# Substitutions in a minibinder against UPF0102 protein DEF06_01365

The target was UPF0102 protein DEF06_01365 from Eubacteriales.

Target sequence: MTADGRFETGRRGEAAASERYLRDGYEILERNWRWRRTGEIDLVAYHRARGILVICEVKTRRAEPLARPCEAVNFKKRRRLRTLAQIYLLQSGFQNTADVRFDVAEAILEDDGEITLHLIEDAF

Starting binder: RRRRRRIRRLRRIVVPIFRIVLRLGKKIFDDGSFSSRDDPFYDFYESILEFLADILFFLRRAR

The predicted pose of the binder on its target:
Amino acid sequence: MTADGRFETGRRGEAAASERYLRDGYEILERNWRWRRTGEIDLVAYHRARGILVICEVKTRRAEPLARPCEAVNFKKRRRLRTLAQIYLLQSGFQNTADVRFDVAEAILEDDGEITLHLIEDAF
Amino acid sequence: RRRRRRIRRLRRIVVPIFRIVLRLGKKIFDDGSFSSRDDPFYDFYESILEFLADILFFLRRAR
């Protein structure tokens, strides 16, 4: 498996998550939003009517023979995402206008090439 | 409850501090005085931001 193949799989997982949020009435505000060398937010989505800003971590993996629970975002990554989210809130003007929710989207690449998406809302 | 009032007071204090720390980072790291090389103080700067963000998101969940 080449590095390009893993890149392509990751991009497909992020696209699937974006499409899911769009279907659920969110608009996509950011894709791969990076701040300095601190890190990156995979997706930022906003539901205008509900006033919810979502910070979404997208995890892409291949299908496995046995079902497994989605791996949790580890403590260090959760702290990183909270830091990035707070910076985003202040720089974007959302600090006082939205509730913030952290989601995890698990994108599973099936053997037939399709992606199955499992969205875990308010994961942490 | 008295806890909700205390939470609102803390948020009113911590958000401005976070904003000040962001502005200091812009002045120190972005205004042309430092190269793109690793600055030994950047990790400390990040830990300050992480600490403040932890407080802010803890307060959001404690309402």

All structures and effects on binding described here were computed, and none has been tested experimentally.

## Tyrosine 42 to tryptophan

In the binder's second helix, Tyr42 lay against target Arg36 and Arg37 and hydrogen-bonded to Thr38. The substitution improved predicted binding, giving a new working design. Trp42 kept only the Arg37 contact, while binder Glu46 gained a salt bridge to that arginine. The broader ring may have suited arginine's flat guanidinium group.

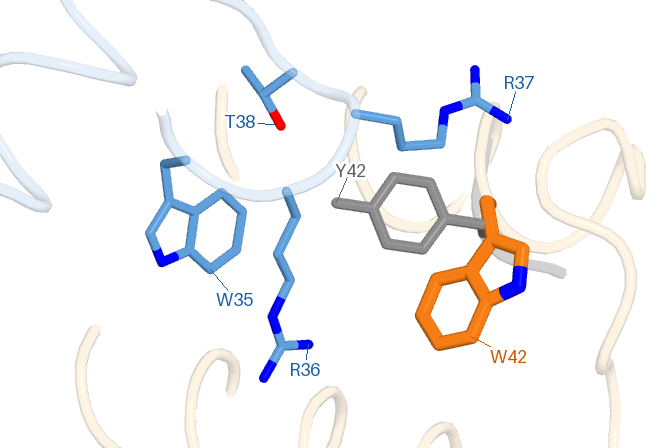
Tyrosine 42 to tryptophan near target Trp35, Arg36, Arg37 and Thr38, with the old side chain gray, the new orange and target residues blue. These views use one predicted model apiece and draw its polar contacts as dashes; a bond that most other predictions lack is treated as absent in the text.

## Glutamate 46 to leucine, phenylalanine 57 to isoleucine

Binder Glu46 engaged target Arg37 and Thr38, while Phe57, further along the helix, covered target Arg82, Ala85, Gln86, Val100 and Phe102. Predicted binding was essentially unchanged, and the working design stayed. Leu46 rested on Thr38, and Ile57 retained Arg82, Gln86 and Phe102. New packing elsewhere may have offset the losses.

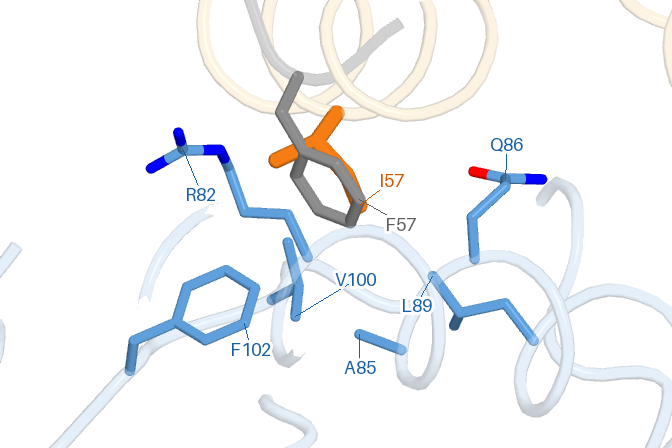
Phenylalanine 57 to isoleucine beside target Arg82, Gln86 and Phe102.

## Phenylalanine 18 to methionine, alanine 53 to leucine

Phe18, in the binder's first helix, sat on target Gln86, Ile87 and Leu90; binder Ala53 touched target Thr83. This design ranked worse. The pose shifted, Met18 found no stable contact, and Leu53 met Arg82 and Gln86. Either the missing ring or the added bulk could have unseated the helices.

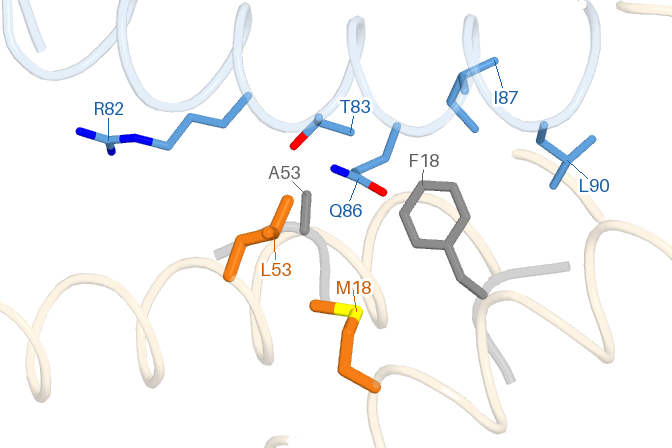
Phenylalanine 18 to methionine and alanine 53 to leucine near target Thr83, Gln86 and Leu90.

## Leucine 22 to aspartate, lysine 26 to arginine, arginine 60 to lysine

Binder Leu22 contacted target Trp35 and Ile87, Lys26 grazed target Arg36, and Arg60 hydrogen-bonded to the target backbone at Gln95 and Ala98. The design was far inferior by the score. Asp22 only brushed Trp35, Arg26 had no lasting contact, and Lys60 bonded to Ala98 alone. Placing a charge against a hydrophobic patch was a plausible, though unisolated, cause.

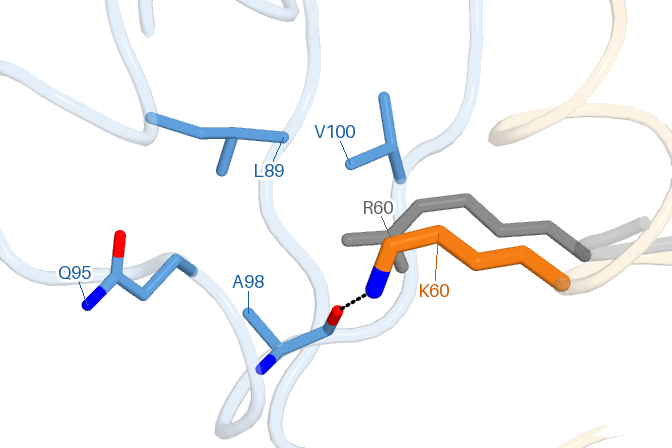
Arginine 60 to lysine near target Gln95 and Ala98.

## Phenylalanine 18 to tyrosine, isoleucine 28 to proline

Binder Phe18 rested on target Gln86, Ile87 and Leu90, whereas Ile28 had no regular partner. Predicted binding was greatly reduced. Tyr18 lost Ile87, and Pro28 remained off the target. The hydroxyl may have suited this nonpolar surface poorly, or proline may have distorted the first helix.

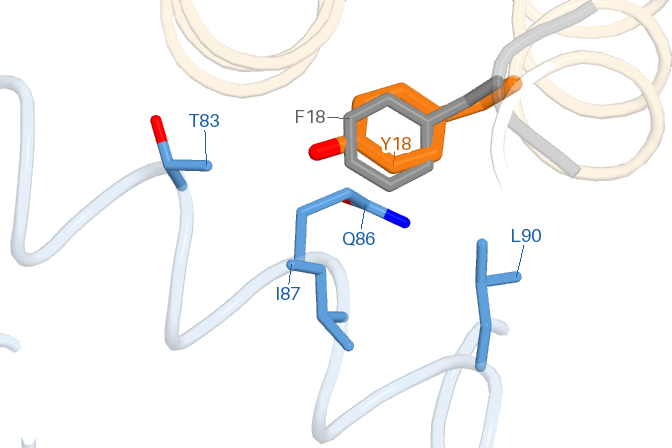
Phenylalanine 18 to tyrosine beside target Gln86, Ile87 and Leu90.

## Phenylalanine 18 to leucine, phenylalanine 57 to leucine

These binder rings flanked target Gln86, with Phe18 reaching Ile87 and Leu90 and Phe57 reaching Val100 and Phe102. The design ranked far worse. Its placement was too uncertain to interpret contacts, but shrinking both rings may have removed too much hydrophobic surface.

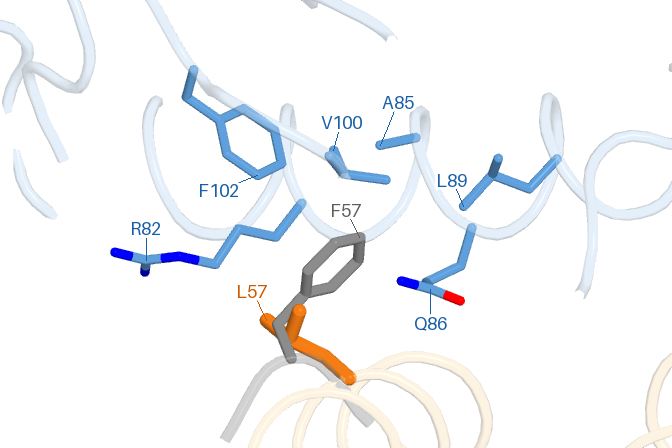
Phenylalanine 57 to leucine near target Arg82, Val100 and Phe102.

## Arginine 11 to histidine, glycine 32 to glutamate

Binder Arg11 skimmed target Asn96, and Gly32, in the loop between the helices, had no consistent contact. Superior by the score, this became the working design. His11 merely grazed target Gln95 and Glu32 stayed free, so their contacts explained little. Elsewhere, binder Trp42 added target Trp35 and Arg36, and Asp30 paired with Arg36, although salt bridges to target Arg37 were lost. Reduced positive charge may have helped against this arginine-rich surface.

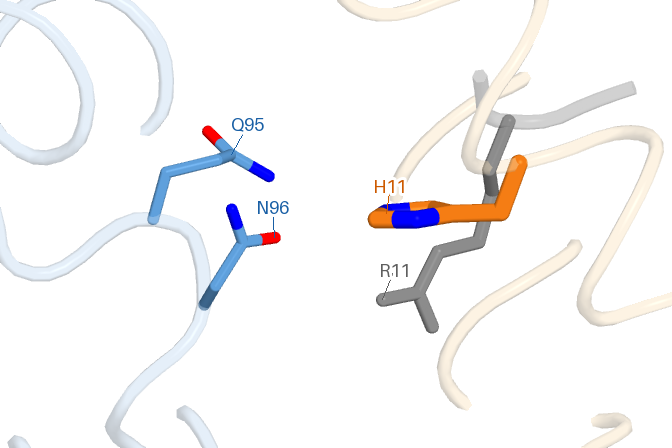
Arginine 11 to histidine near target Gln95 and Asn96.

## Aspartate 39 to histidine, leucine 56 to valine

Binder Asp39, in the loop, formed a salt bridge with target Arg37, and Leu56 leaned on target Gln86. Predicted binding was reduced. His39 lost the pairing, the shorter Val56 hardly reached Gln86, and binder Trp42 left Arg37. Both substitutions probably contributed.

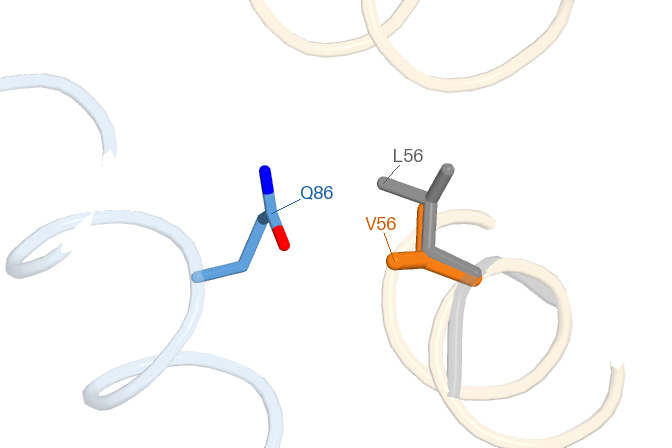
Leucine 56 to valine beside target Gln86.

## Glutamate 50 to lysine, phenylalanine 57 to alanine, arginine 60 to alanine

On the binder's second helix, Glu50 paired with target Arg79, Phe57 covered the patch around target Val100, and Arg60 held the target backbone. The result ranked much worse. Lys50 put positive charge against Arg79, Ala57 just brushed Arg82, and Ala60 lost contact. Salt bridges from binder Asp54 and Arg61 also disappeared, leaving several possible causes.

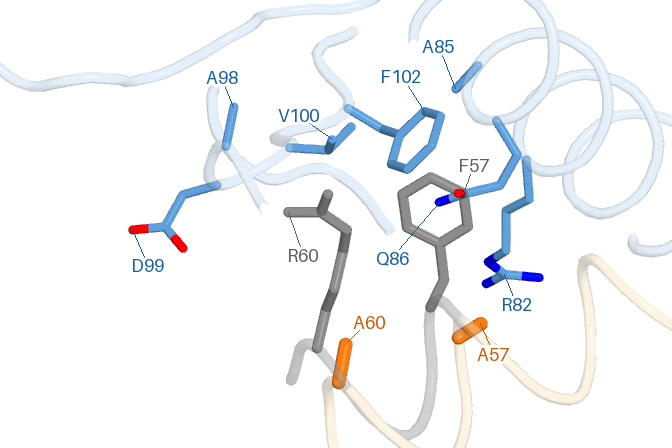
Phenylalanine 57 and arginine 60 to alanine near target Arg82, Ala98 and Phe102.

## Histidine 11 to methionine, valine 15 to arginine

In the binder's first helix, Val15 lay against target Gln95, which His11 touched lightly. The design was inferior by the score. Neither replacement held a contact, suggesting that long, flexible side chains fitted this edge less well.

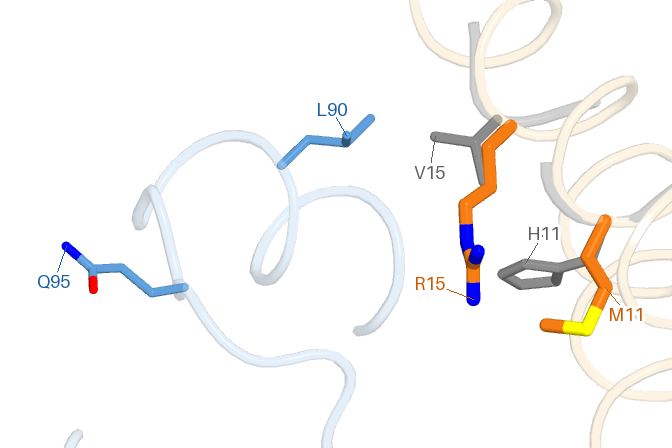
Histidine 11 to methionine and valine 15 to arginine near target Leu90 and Gln95.

## Arginine 19 to glutamine, leucine 56 to proline

Binder Arg19 rested on target Leu90, and Leu56 on target Gln86. Predicted binding was sharply reduced. Gln19 kept its contact, but Pro56 did not, and binder Val15 and Arg60 both released target Gln95. Proline, lacking a backbone hydrogen-bond donor, may have disturbed the second helix.

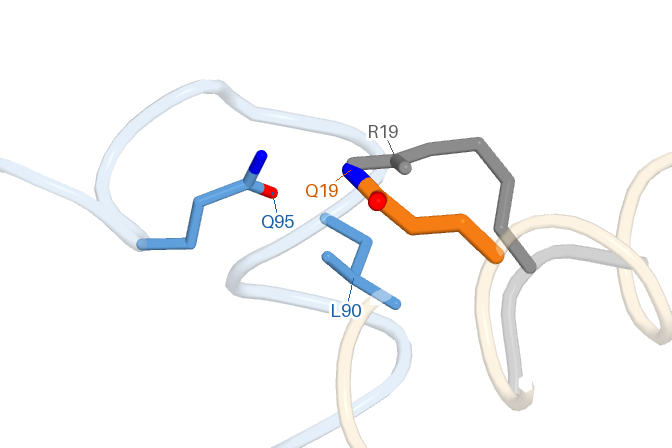
Arginine 19 to glutamine near target Leu90 and Gln95.

## Proline 16 to serine, aspartate 30 to proline, serine 35 to aspartate

Of these binder residues, only Asp30 consistently engaged the target, through a salt bridge to Arg36. This design ranked better and became the working design. Ser16 and Pro30 stayed off the target, while Asp35 took over the bridge and lay against target Arg36 and Arg37. Binder Phe29 and Asp31 gained backbone hydrogen bonds to Arg36, and Asp43 again paired with target Arg37. A better-fitting loop and a first helix relieved of proline could both have helped.

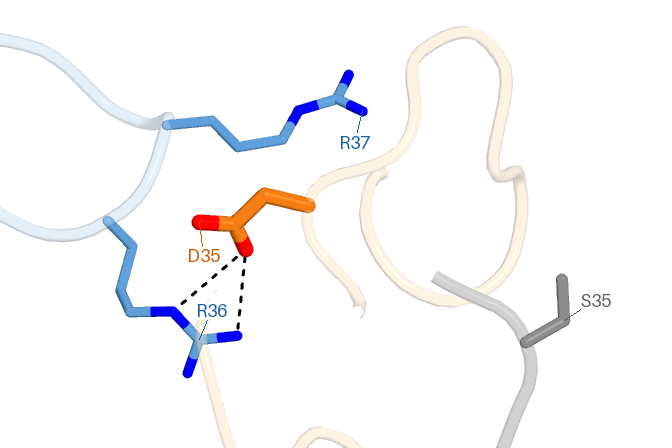
Serine 35 to aspartate beside target Arg36 and Arg37, with the old binder overlaid on the new pose.

## Arginine 60 to phenylalanine

Binder Arg60 donated hydrogen bonds to the target backbone at Gln95 and Ala98. Replacing it reduced predicted binding. Phe60 settled on target Asp99, and binder Glu50 and Asp54 each lost a salt bridge. The ring's packing apparently could not replace arginine's hydrogen bonds.

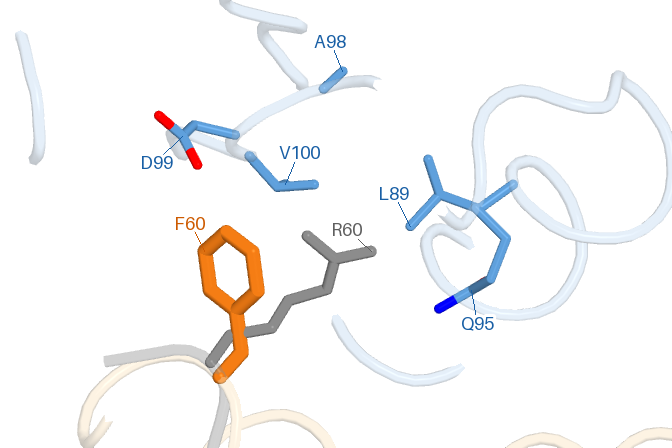
Arginine 60 to phenylalanine near target Gln95, Ala98 and Asp99.

## Alanine 53 to methionine

Binder Ala53 sat against Arg82 and Thr83 on the target helix. The methionine design ranked worse. Met53 also reached Gln86, but binder Asp54 lost its bridge to Arg82 and Phe57 left target Ala85. Together with the earlier leucine, this suggested that bulk here disturbed neighboring contacts.

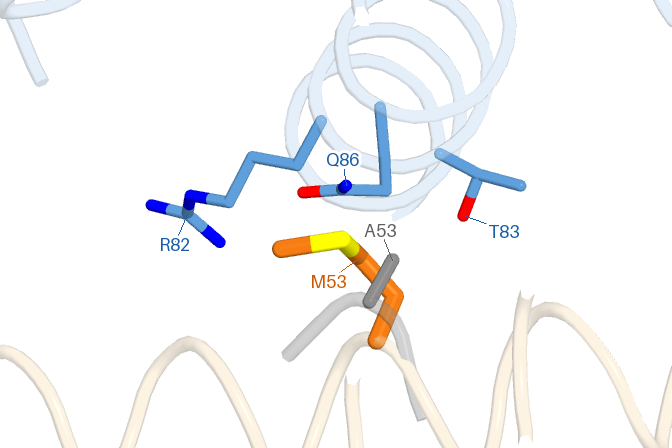
Alanine 53 to methionine against target Arg82, Thr83 and Gln86.

## Glutamate 50 to aspartate

Binder Glu50 bridged target Arg79 and Arg80 and touched Thr83. The design ranked about level, so glutamate stayed. Asp50 kept the Arg80 bridge and hydrogen-bonded to Thr83, suggesting that charge mattered more than length.

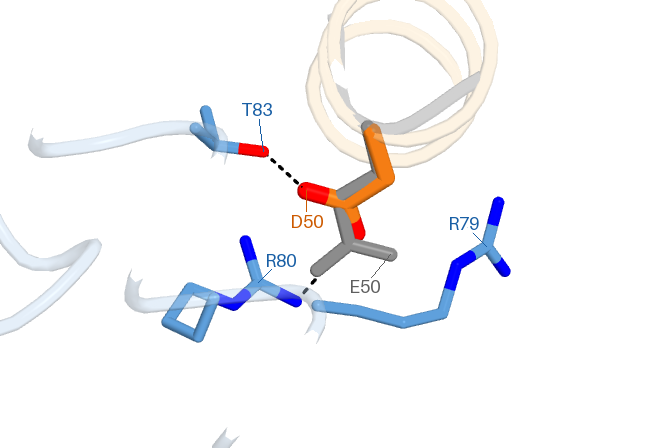
Glutamate 50 to aspartate near target Arg79, Arg80 and Thr83.

## Aspartate 54 to glutamate, leucine 56 to proline

Binder Asp54 paired with target Arg79 and Arg82, and Leu56 contacted target Gln86. This design was inferior by the score. Glu54 touched both arginines but bridged only Arg82, Pro56 scarcely met Gln86, and binder Phe57 lost Gln86. Proline was again a likely cause, though never tried alone.

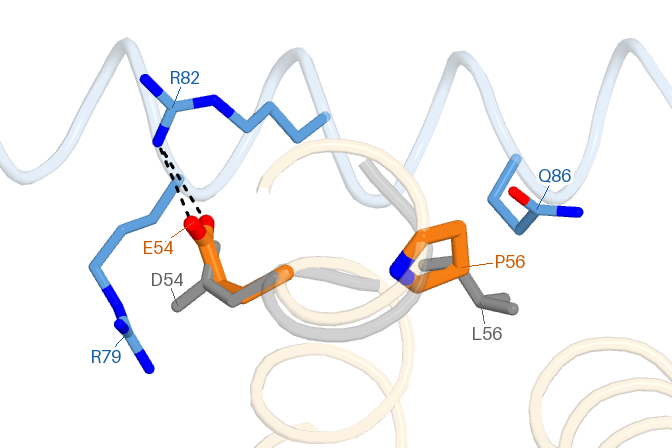
Aspartate 54 to glutamate and leucine 56 to proline near target Arg79, Arg82 and Gln86.

## Phenylalanine 29 to tyrosine

In the binder loop, Phe29 made a backbone hydrogen bond to target Arg36. Predicted binding was about the same, and the working design was retained. Tyr29 preserved the bond, which needed no particular side chain, although some nearby contacts with target Arg36 and Arg37 lapsed.

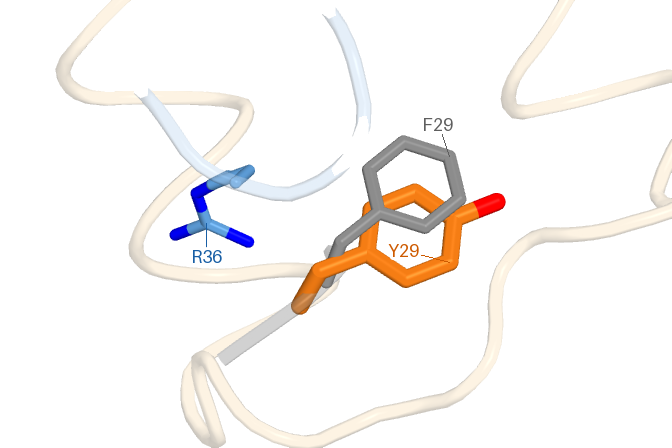
Phenylalanine 29 to tyrosine beside target Arg36.

## Aspartate 54 to threonine, phenylalanine 57 to valine

Binder Asp54 bridged target Arg79 and Arg82, next to Phe57's broad contact extending to target Val100 and Phe102. The pair ranked worse. Thr54 only grazed Arg82, and Val57 contacted that residue alone. Lost charge pairing and reduced coverage probably both mattered.

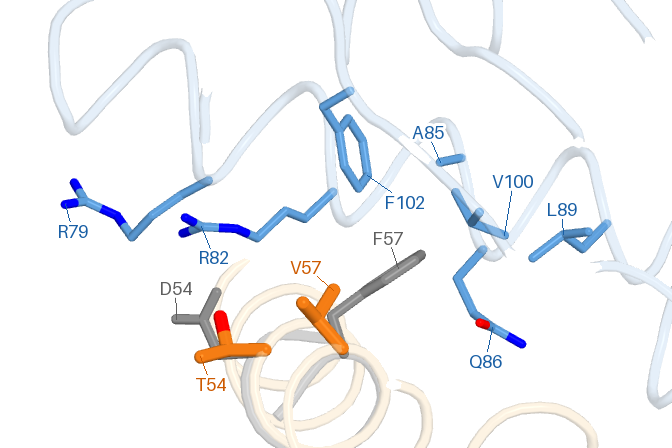
Aspartate 54 to threonine and phenylalanine 57 to valine near target Arg79, Arg82 and Phe102.

## The best design and what the predictions favored

The best design carried His11, Ser16, Pro30, Glu32, Asp35 and Trp42. It ranked far better than the start, with a confidently modeled interface.

Final binder: RRRRRRIRRLHRIVVSIFRIVLRLGKKIFPDESFDSRDDPFWDFYESILEFLADILFFLRRAR

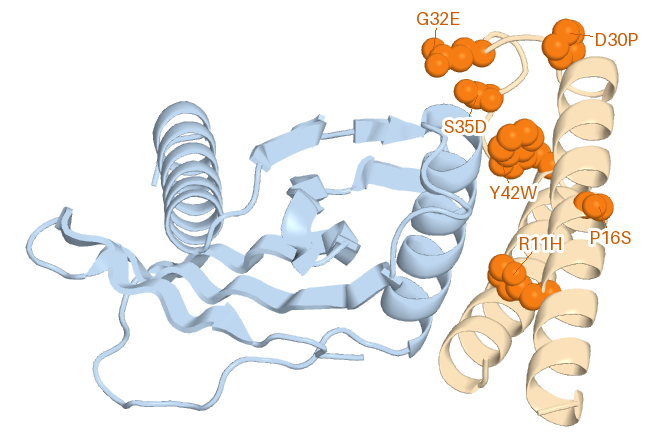
The final complex, with the target pale blue, the binder pale orange and side chains differing from the start as orange spheres.

The predictions favored hydrophobic binder residues along the target helix: Phe18 on Ile87 and Leu90, Leu22 between Trp35 and Ile87, Leu56 on Gln86, and Phe57 reaching Val100 and Phe102. Isoleucine at 57 was tolerated in one combination. Position 53 did best as a small alanine, and Val15 suited the edge at target Gln95.

Target Arg36 and Arg37 were best met by binder Trp42, Asp35, Asp43 and the loop backbone. Acids at binder positions 50 and 54 complemented target Arg79, Arg80 and Arg82, with either acid serving at 50. Binder Arg60 supplied hydrogen bonds to the target backbone, and Arg61 paired with target Asp122.

The predictions disfavored bulk at binder position 53 and phenylalanine at 60. On the weaker evidence of combined substitutions, they also argued against replacing Phe18, charging position 22, placing lysine at 50, shrinking 57 to valine or alanine, and introducing proline into either helix.